User: The target is transcription factor E from Methanococcoides burtonii.

Target sequence: MTDSNDPVVRGYLLQLIGEEGIEMIENMPEGEVTDEQIAEASGVMLNIVRRTLFIMNENNLAVCRRERDSSSGWLTYLWQLDLSDIESHLVKEKKRITKNLEIRYNFEVDSVFYTCPEGCVRFEFKEASKCEFMCPACGEDMMFEDNSVMVKKLRDRLDALEASS

Starting minibinder: MSISEQIKELIKAYAQYFLDIIEYYMKKKEGISEEEIEELRKKVENKDVDAMIEAYELAEKSSLAKEYPRFMKRLKYLLDLSR

All structures and outcomes here are computed predictions, with nothing measured in a lab.

The first round is I7L in the binder's helix 1, where I7 rests against target L90 and K94. Would this replacement give a firmer predicted hold?

Model: No, about as firm as before. The pose shifts and L7 meets target V8 instead, apparently trading one nonpolar contact for another. The starting design remains the template, the best design so far.

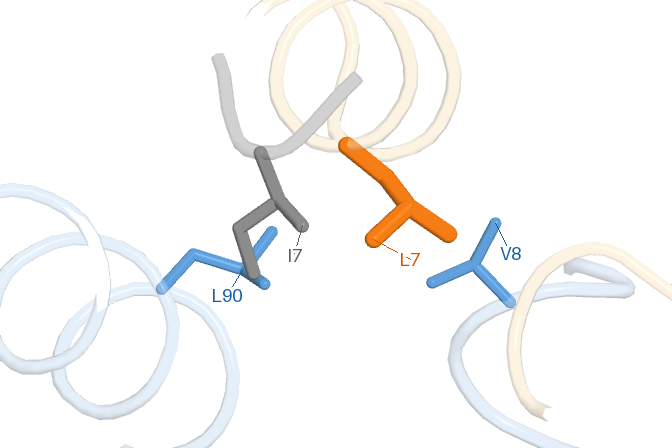
I7L beside target V8 and L90, with the old side chain gray, the new one orange and the target's residues blue. The close-ups each come from a single predicted structure, whose polar contacts are dashed; the text follows the consensus of the predictions, so the two can differ.

User: Can I order A13Y with Q16K without expecting to lose binding? Binder A13 grazes target L101, R157 and L161, and binder Q16 hydrogen-bonds to R157.

Model: No, predicted binding drops sharply, and no reliable pose emerges. Tyrosine may be too bulky, or lysine may repel target R157, but their effects can't be separated.

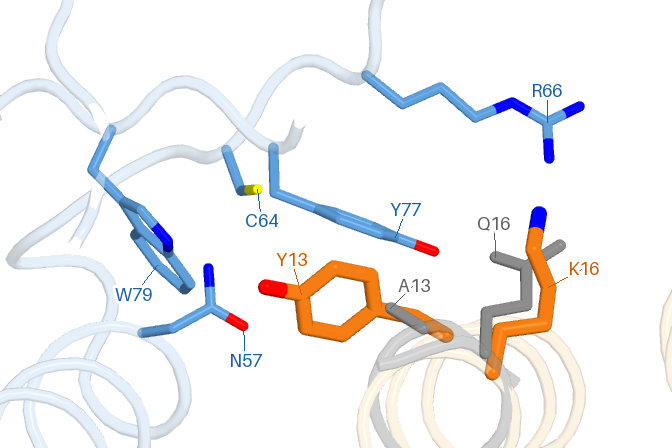
A13Y and Q16K, with target N57, C64, R66, Y77 and W79.

User: Binder Y68, in a loop, lies against target R104. Before I order Y68D, is it predicted to hurt?

Model: Yes, modelled binding suffers. D68 finds no lasting partner and the pose shifts. Aspartate is probably too short to pair well with target R104, so nothing replaces the ring's contact.

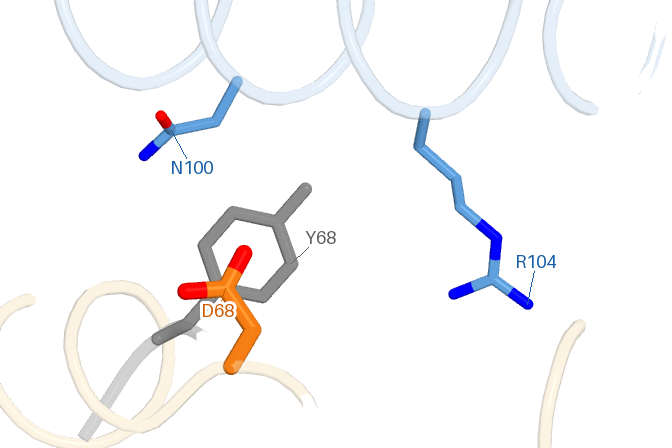
Y68D, with target N100 and R104.

User: Is Q16E, changing the glutamine that bonds to target R157, expected to bind worse than the template?

Model: No, it is predicted to be equivalent. E16 forms a salt bridge with R157, but hydrogen bonds to target D6 and K94 disappear elsewhere, perhaps cancelling the benefit.

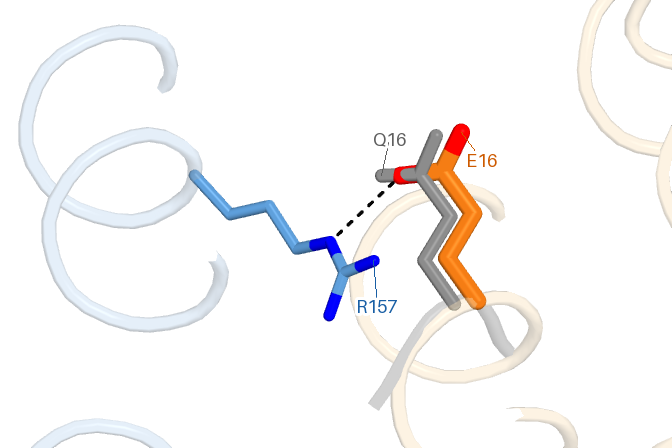
Q16E, with target R157.

User: Do I21R, Y24V and Y68E together leave predicted binding unchanged? Binder I21 touches target M150, Y24 skims target E145, D146 and V149, and Y68 leans on target R104.

Model: No, it goes down. E68 pairs with target R104 and V24 meets target M150 and K153, but R21 brings its positive charge near R104 and the pose shifts. Repulsion or the loss of either ring could contribute.

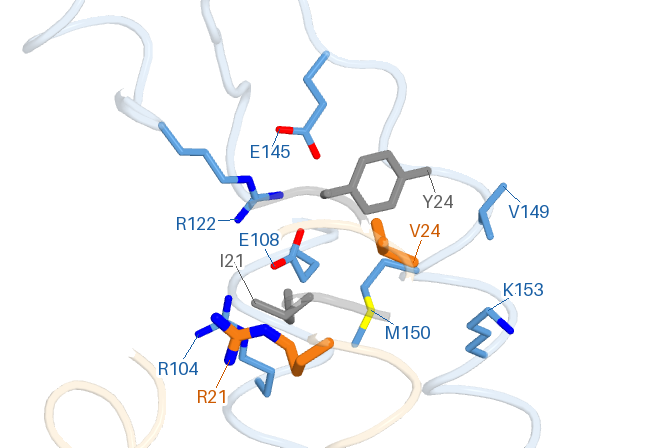
Y24V and I21R, with target R104, M150 and K153.

User: Binder L78, in helix 5, has no consistent target contact. Would L78E hold the target more firmly in the prediction?

Model: No, far less firmly, with no dependable pose. The leucine may help the binder's helices pack together, a job that suits a charged side chain poorly.

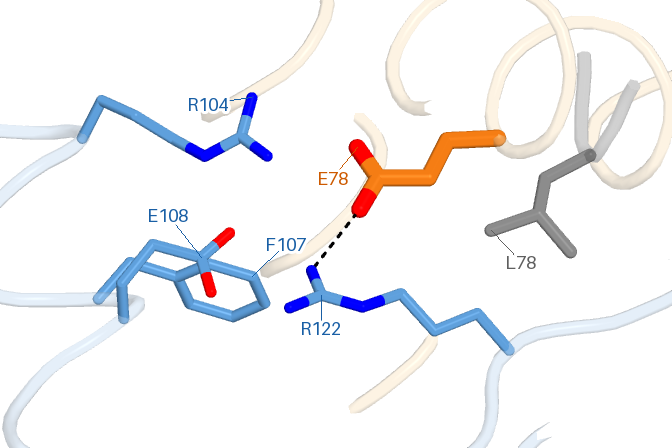
L78E, with target R104, F107, E108 and R122.

User: Can I safely order Y68E, R70Q and R74D together? Binder Y68 touches target R104, while in helix 5, R70 has no regular partner and R74 brushes target Q15.

Model: Yes, binding is predicted to improve, and this becomes the template. D74 forms a salt bridge with target R96, touches I97 and hydrogen-bonds to N100. Binder E68 pairs with target R104, while Q70 hardly reaches target R96. Acids plausibly suit this basic stretch, though no single replacement can take the credit.

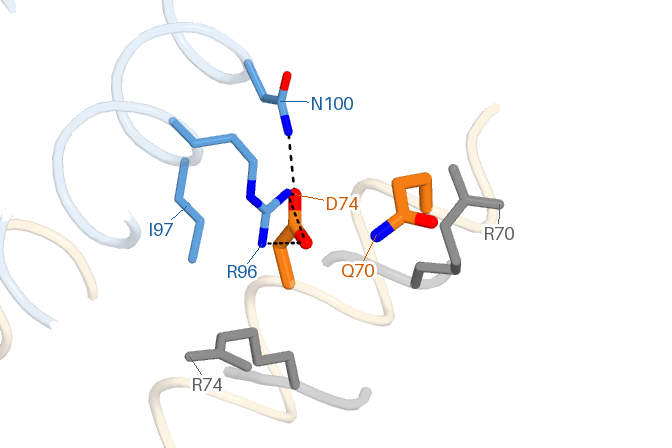
R74D and R70Q, with target R96, I97 and N100.

User: Binder I21 now only grazes target E108, R122 and M150. Does I21R alone hurt predicted binding?

Model: No, it helps, and R21 joins the template. It lies against target R122 and M150, despite the positive charges of R104 and R122. Its longer reach may outweigh the repulsion here; its earlier appearance involves different neighbours and a shifted pose.

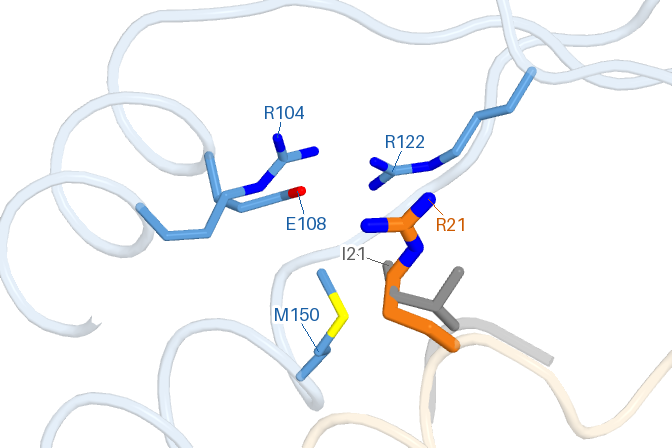
I21R, with target R104, E108, R122 and M150.

User: Is Q6E with S33L predicted to be worse than the template? Binder Q6 touches target K94, and S33 sits in a binder loop without a steady partner.

Model: No, it is equivalent, so the template stays. E6 gains a salt bridge with K94, while L33 stays out of contact. An exposed charge pair may add little because water competes for both partners.

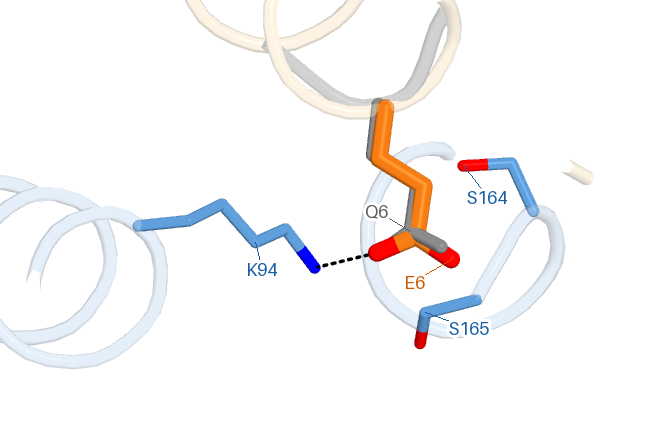
Q6E, with target K94, S164 and S165.

User: Do Y17Q and D74I leave modelled binding unchanged? Binder Y17 nestles among target L101, R104, M150 and L154, hydrogen-bonding to R104. Binder D74 engages target R96, I97 and N100.

Model: No, it falls steeply. Q17 keeps only target L154, and I74 touches target I97 and N100 without the salt bridge or hydrogen bond. Either loss could matter.

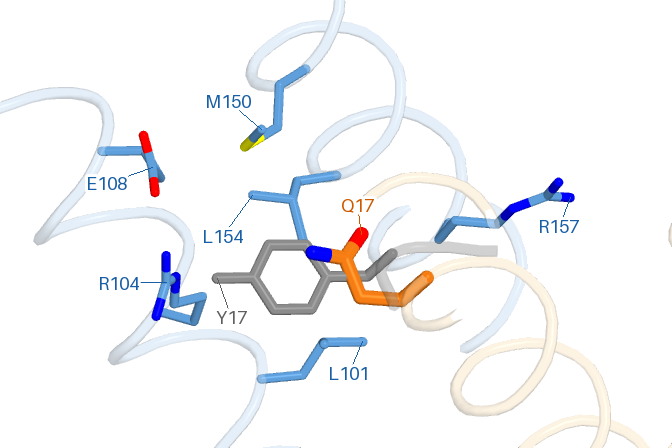
Y17Q, with target L101, R104, M150 and L154.

User: Binder F71, in helix 5, rests on target N100 and R104. Would F71L tighten the predicted grip?

Model: No, it stays about the same, and the template keeps F71. L71 retains both contacts and adds target L101, suggesting that a ring is optional here.

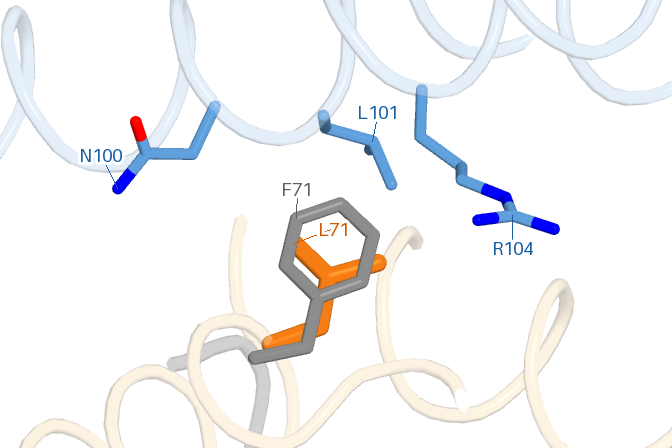
F71L, with target N100, L101 and R104.

User: Binder I3 touches target E87, L90, V91 and K94. Can I order I3L without worry?

Model: Yes, binding is expected to hold steady. L3 loses target E87 but keeps the others, so a similarly sized nonpolar side chain seems sufficient. The template is unchanged.

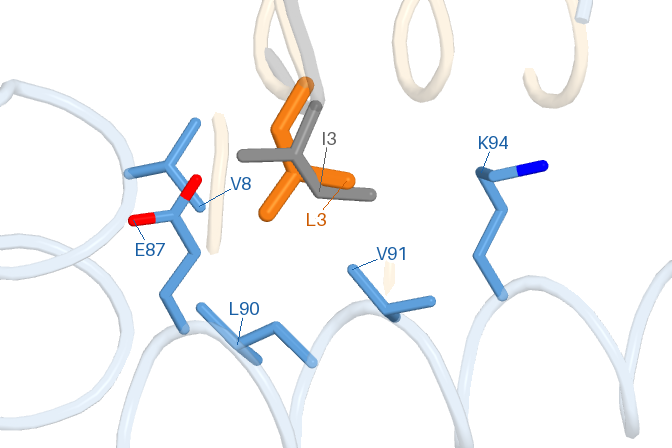
I3L, with target E87, L90, V91 and K94.

User: Before I order Y17M, R21N and F71E together, do they hurt? Binder Y17 sits in the patch around target L101 and M150, R21 touches target R122 and M150, and F71 meets target N100 and R104.

Model: Yes, predicted binding suffers slightly. M17 keeps target L101 and L154, while N21 makes only glancing contact. E71 forms a salt bridge with target R104 as binder E68 loses its own, so the added acid may merely take over an existing job.

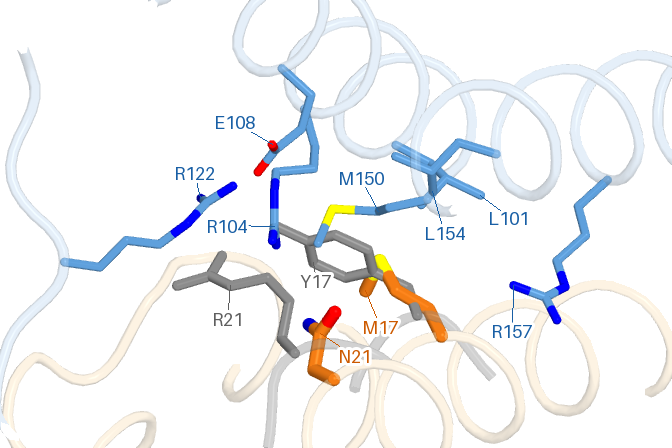
Y17M and R21N, with target L101, R104, M150 and L154.

User: Is F71L with S82L predicted to bind worse than the template? Binder F71 touches target N100 and R104, and S82, late in helix 5, skims target V8.

Model: No, slightly better, and both enter the template. L71 again adds target L101, while L82 still scarcely reaches V8. Since F71L alone is neutral, S82L may contribute, but its contacts don't explain how.

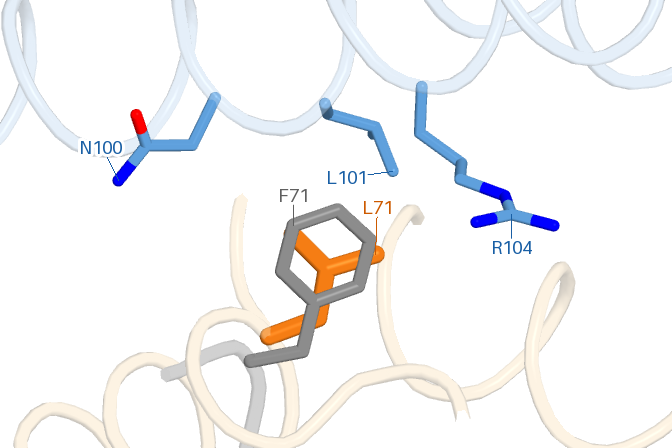
F71L, with target N100, L101 and R104.

User: Do Y17Q and R21Q leave predicted binding unchanged? Binder Y17 still contacts target L101, R104, M150 and L154. Binder R21 touches target R122 and M150, and now pairs with target E108.

Model: No, it dips slightly. Q17 touches target L101 and L154 and hydrogen-bonds to R157, while Q21 keeps only target M150. The new bond may offset some lost packing. This milder result hints that D74I contributes to the earlier steep fall, though the backgrounds differ.

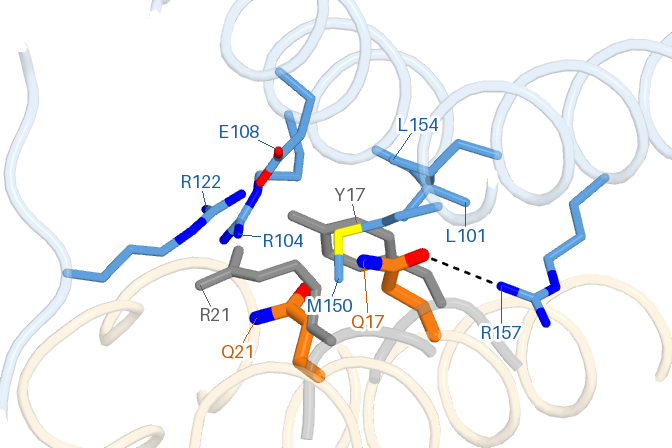
Y17Q and R21Q, with target L101, M150, L154 and R157.

User: Would Q16E with L71M give a firmer modelled hold? Binder Q16 bonds to target R157, and L71 lies against target N100, L101 and R104.

Model: No, about as firm as before. E16 again pairs with R157, and M71 keeps L101 and R104. Both positions seem tolerant of these replacements, and neither is carried forward.

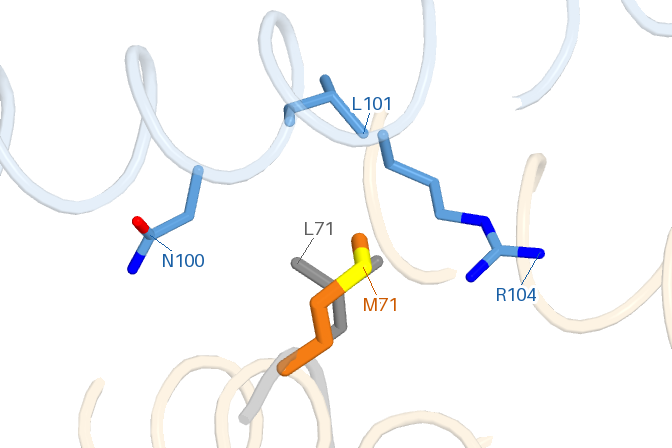
L71M, with target N100, L101 and R104.

User: Can I order Q16E with Y17N without expecting a loss? They replace the binder's glutamine at target R157 and its tyrosine among target L101, R104, M150 and L154.

Model: No, predicted binding drops. E16 makes its salt bridge, but N17 reaches only L101 and L154, and binder R21 loses target E108 and R122. Q16E is neutral in other rounds, so the short, polar asparagine is the likelier cause.

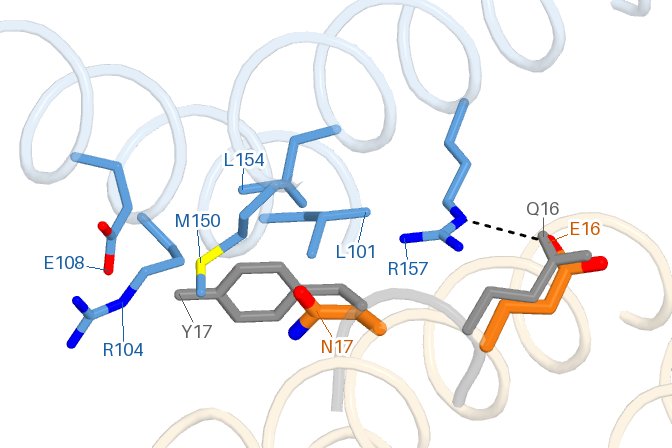
Y17N and Q16E, with target L101, R104, L154 and R157.

User: Is Y14W with L71Y worse than the template? Binder Y14 touches target I97 and L101 and hydrogen-bonds to the I97 backbone. Binder L71 contacts target N100, L101 and R104.

Model: No, predicted binding is equivalent, and the template stands. W14 keeps the backbone bond and adds target N100, while Y71 touches N100 and R104. Tryptophan probably substitutes well because it also combines a ring with a hydrogen-bond donor.

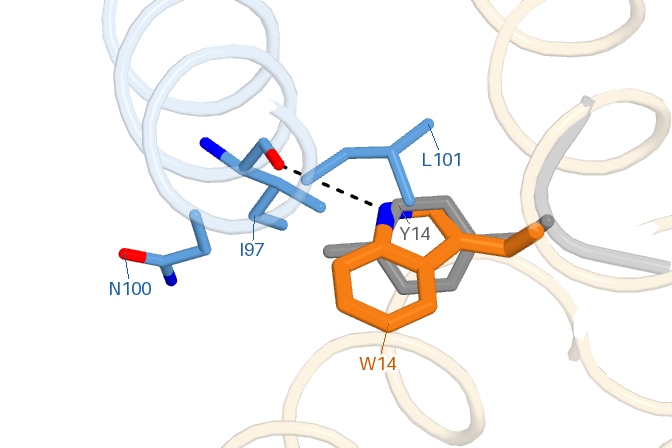
Y14W, with target I97, N100 and L101.

User: Which design comes out best overall?

Model: The one carrying I21R, Y68E, R70Q, F71L, R74D and S82L, which is predicted to bind far better than the start.

Its sequence: MSISEQIKELIKAYAQYFLDRIEYYMKKKEGISEEEIEELRKKVENKDVDAMIEAYELAEKSSLAKEEPQLMKDLKYLLDLLR

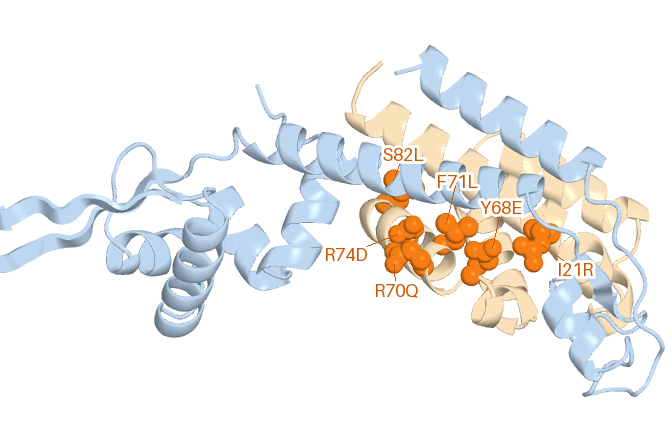
The final complex, with the target pale blue, the binder pale orange and side chains that differ from the start as orange spheres.

User: What does this target want from a binder?

Model: The predictions favor a nonpolar face on helix 1, with binder I3, I7, L10 and Y14 along the target helix running through L90, K94, I97 and L101. Leucine is tolerated at 3 and 7, and tryptophan at 14. Tyrosine looks best at 17, where it spans target L101, R104, M150 and L154; every variant lacking it fares worse, although each carries other replacements too. Binder position 16 accepts glutamine or glutamate opposite target R157, and 21 favors arginine's reach once 68, 70 and 74 are replaced.

Around helix 5, the predictions favor binder E68 and D74 facing target R104 and R96, introduced together with Q70. Position 71 accepts several sizeable nonpolar or aromatic side chains. The predictions argue against a short acid at 68, glutamate at 78, bulk at 13 combined with lysine at 16, and giving up Y17 and D74 together.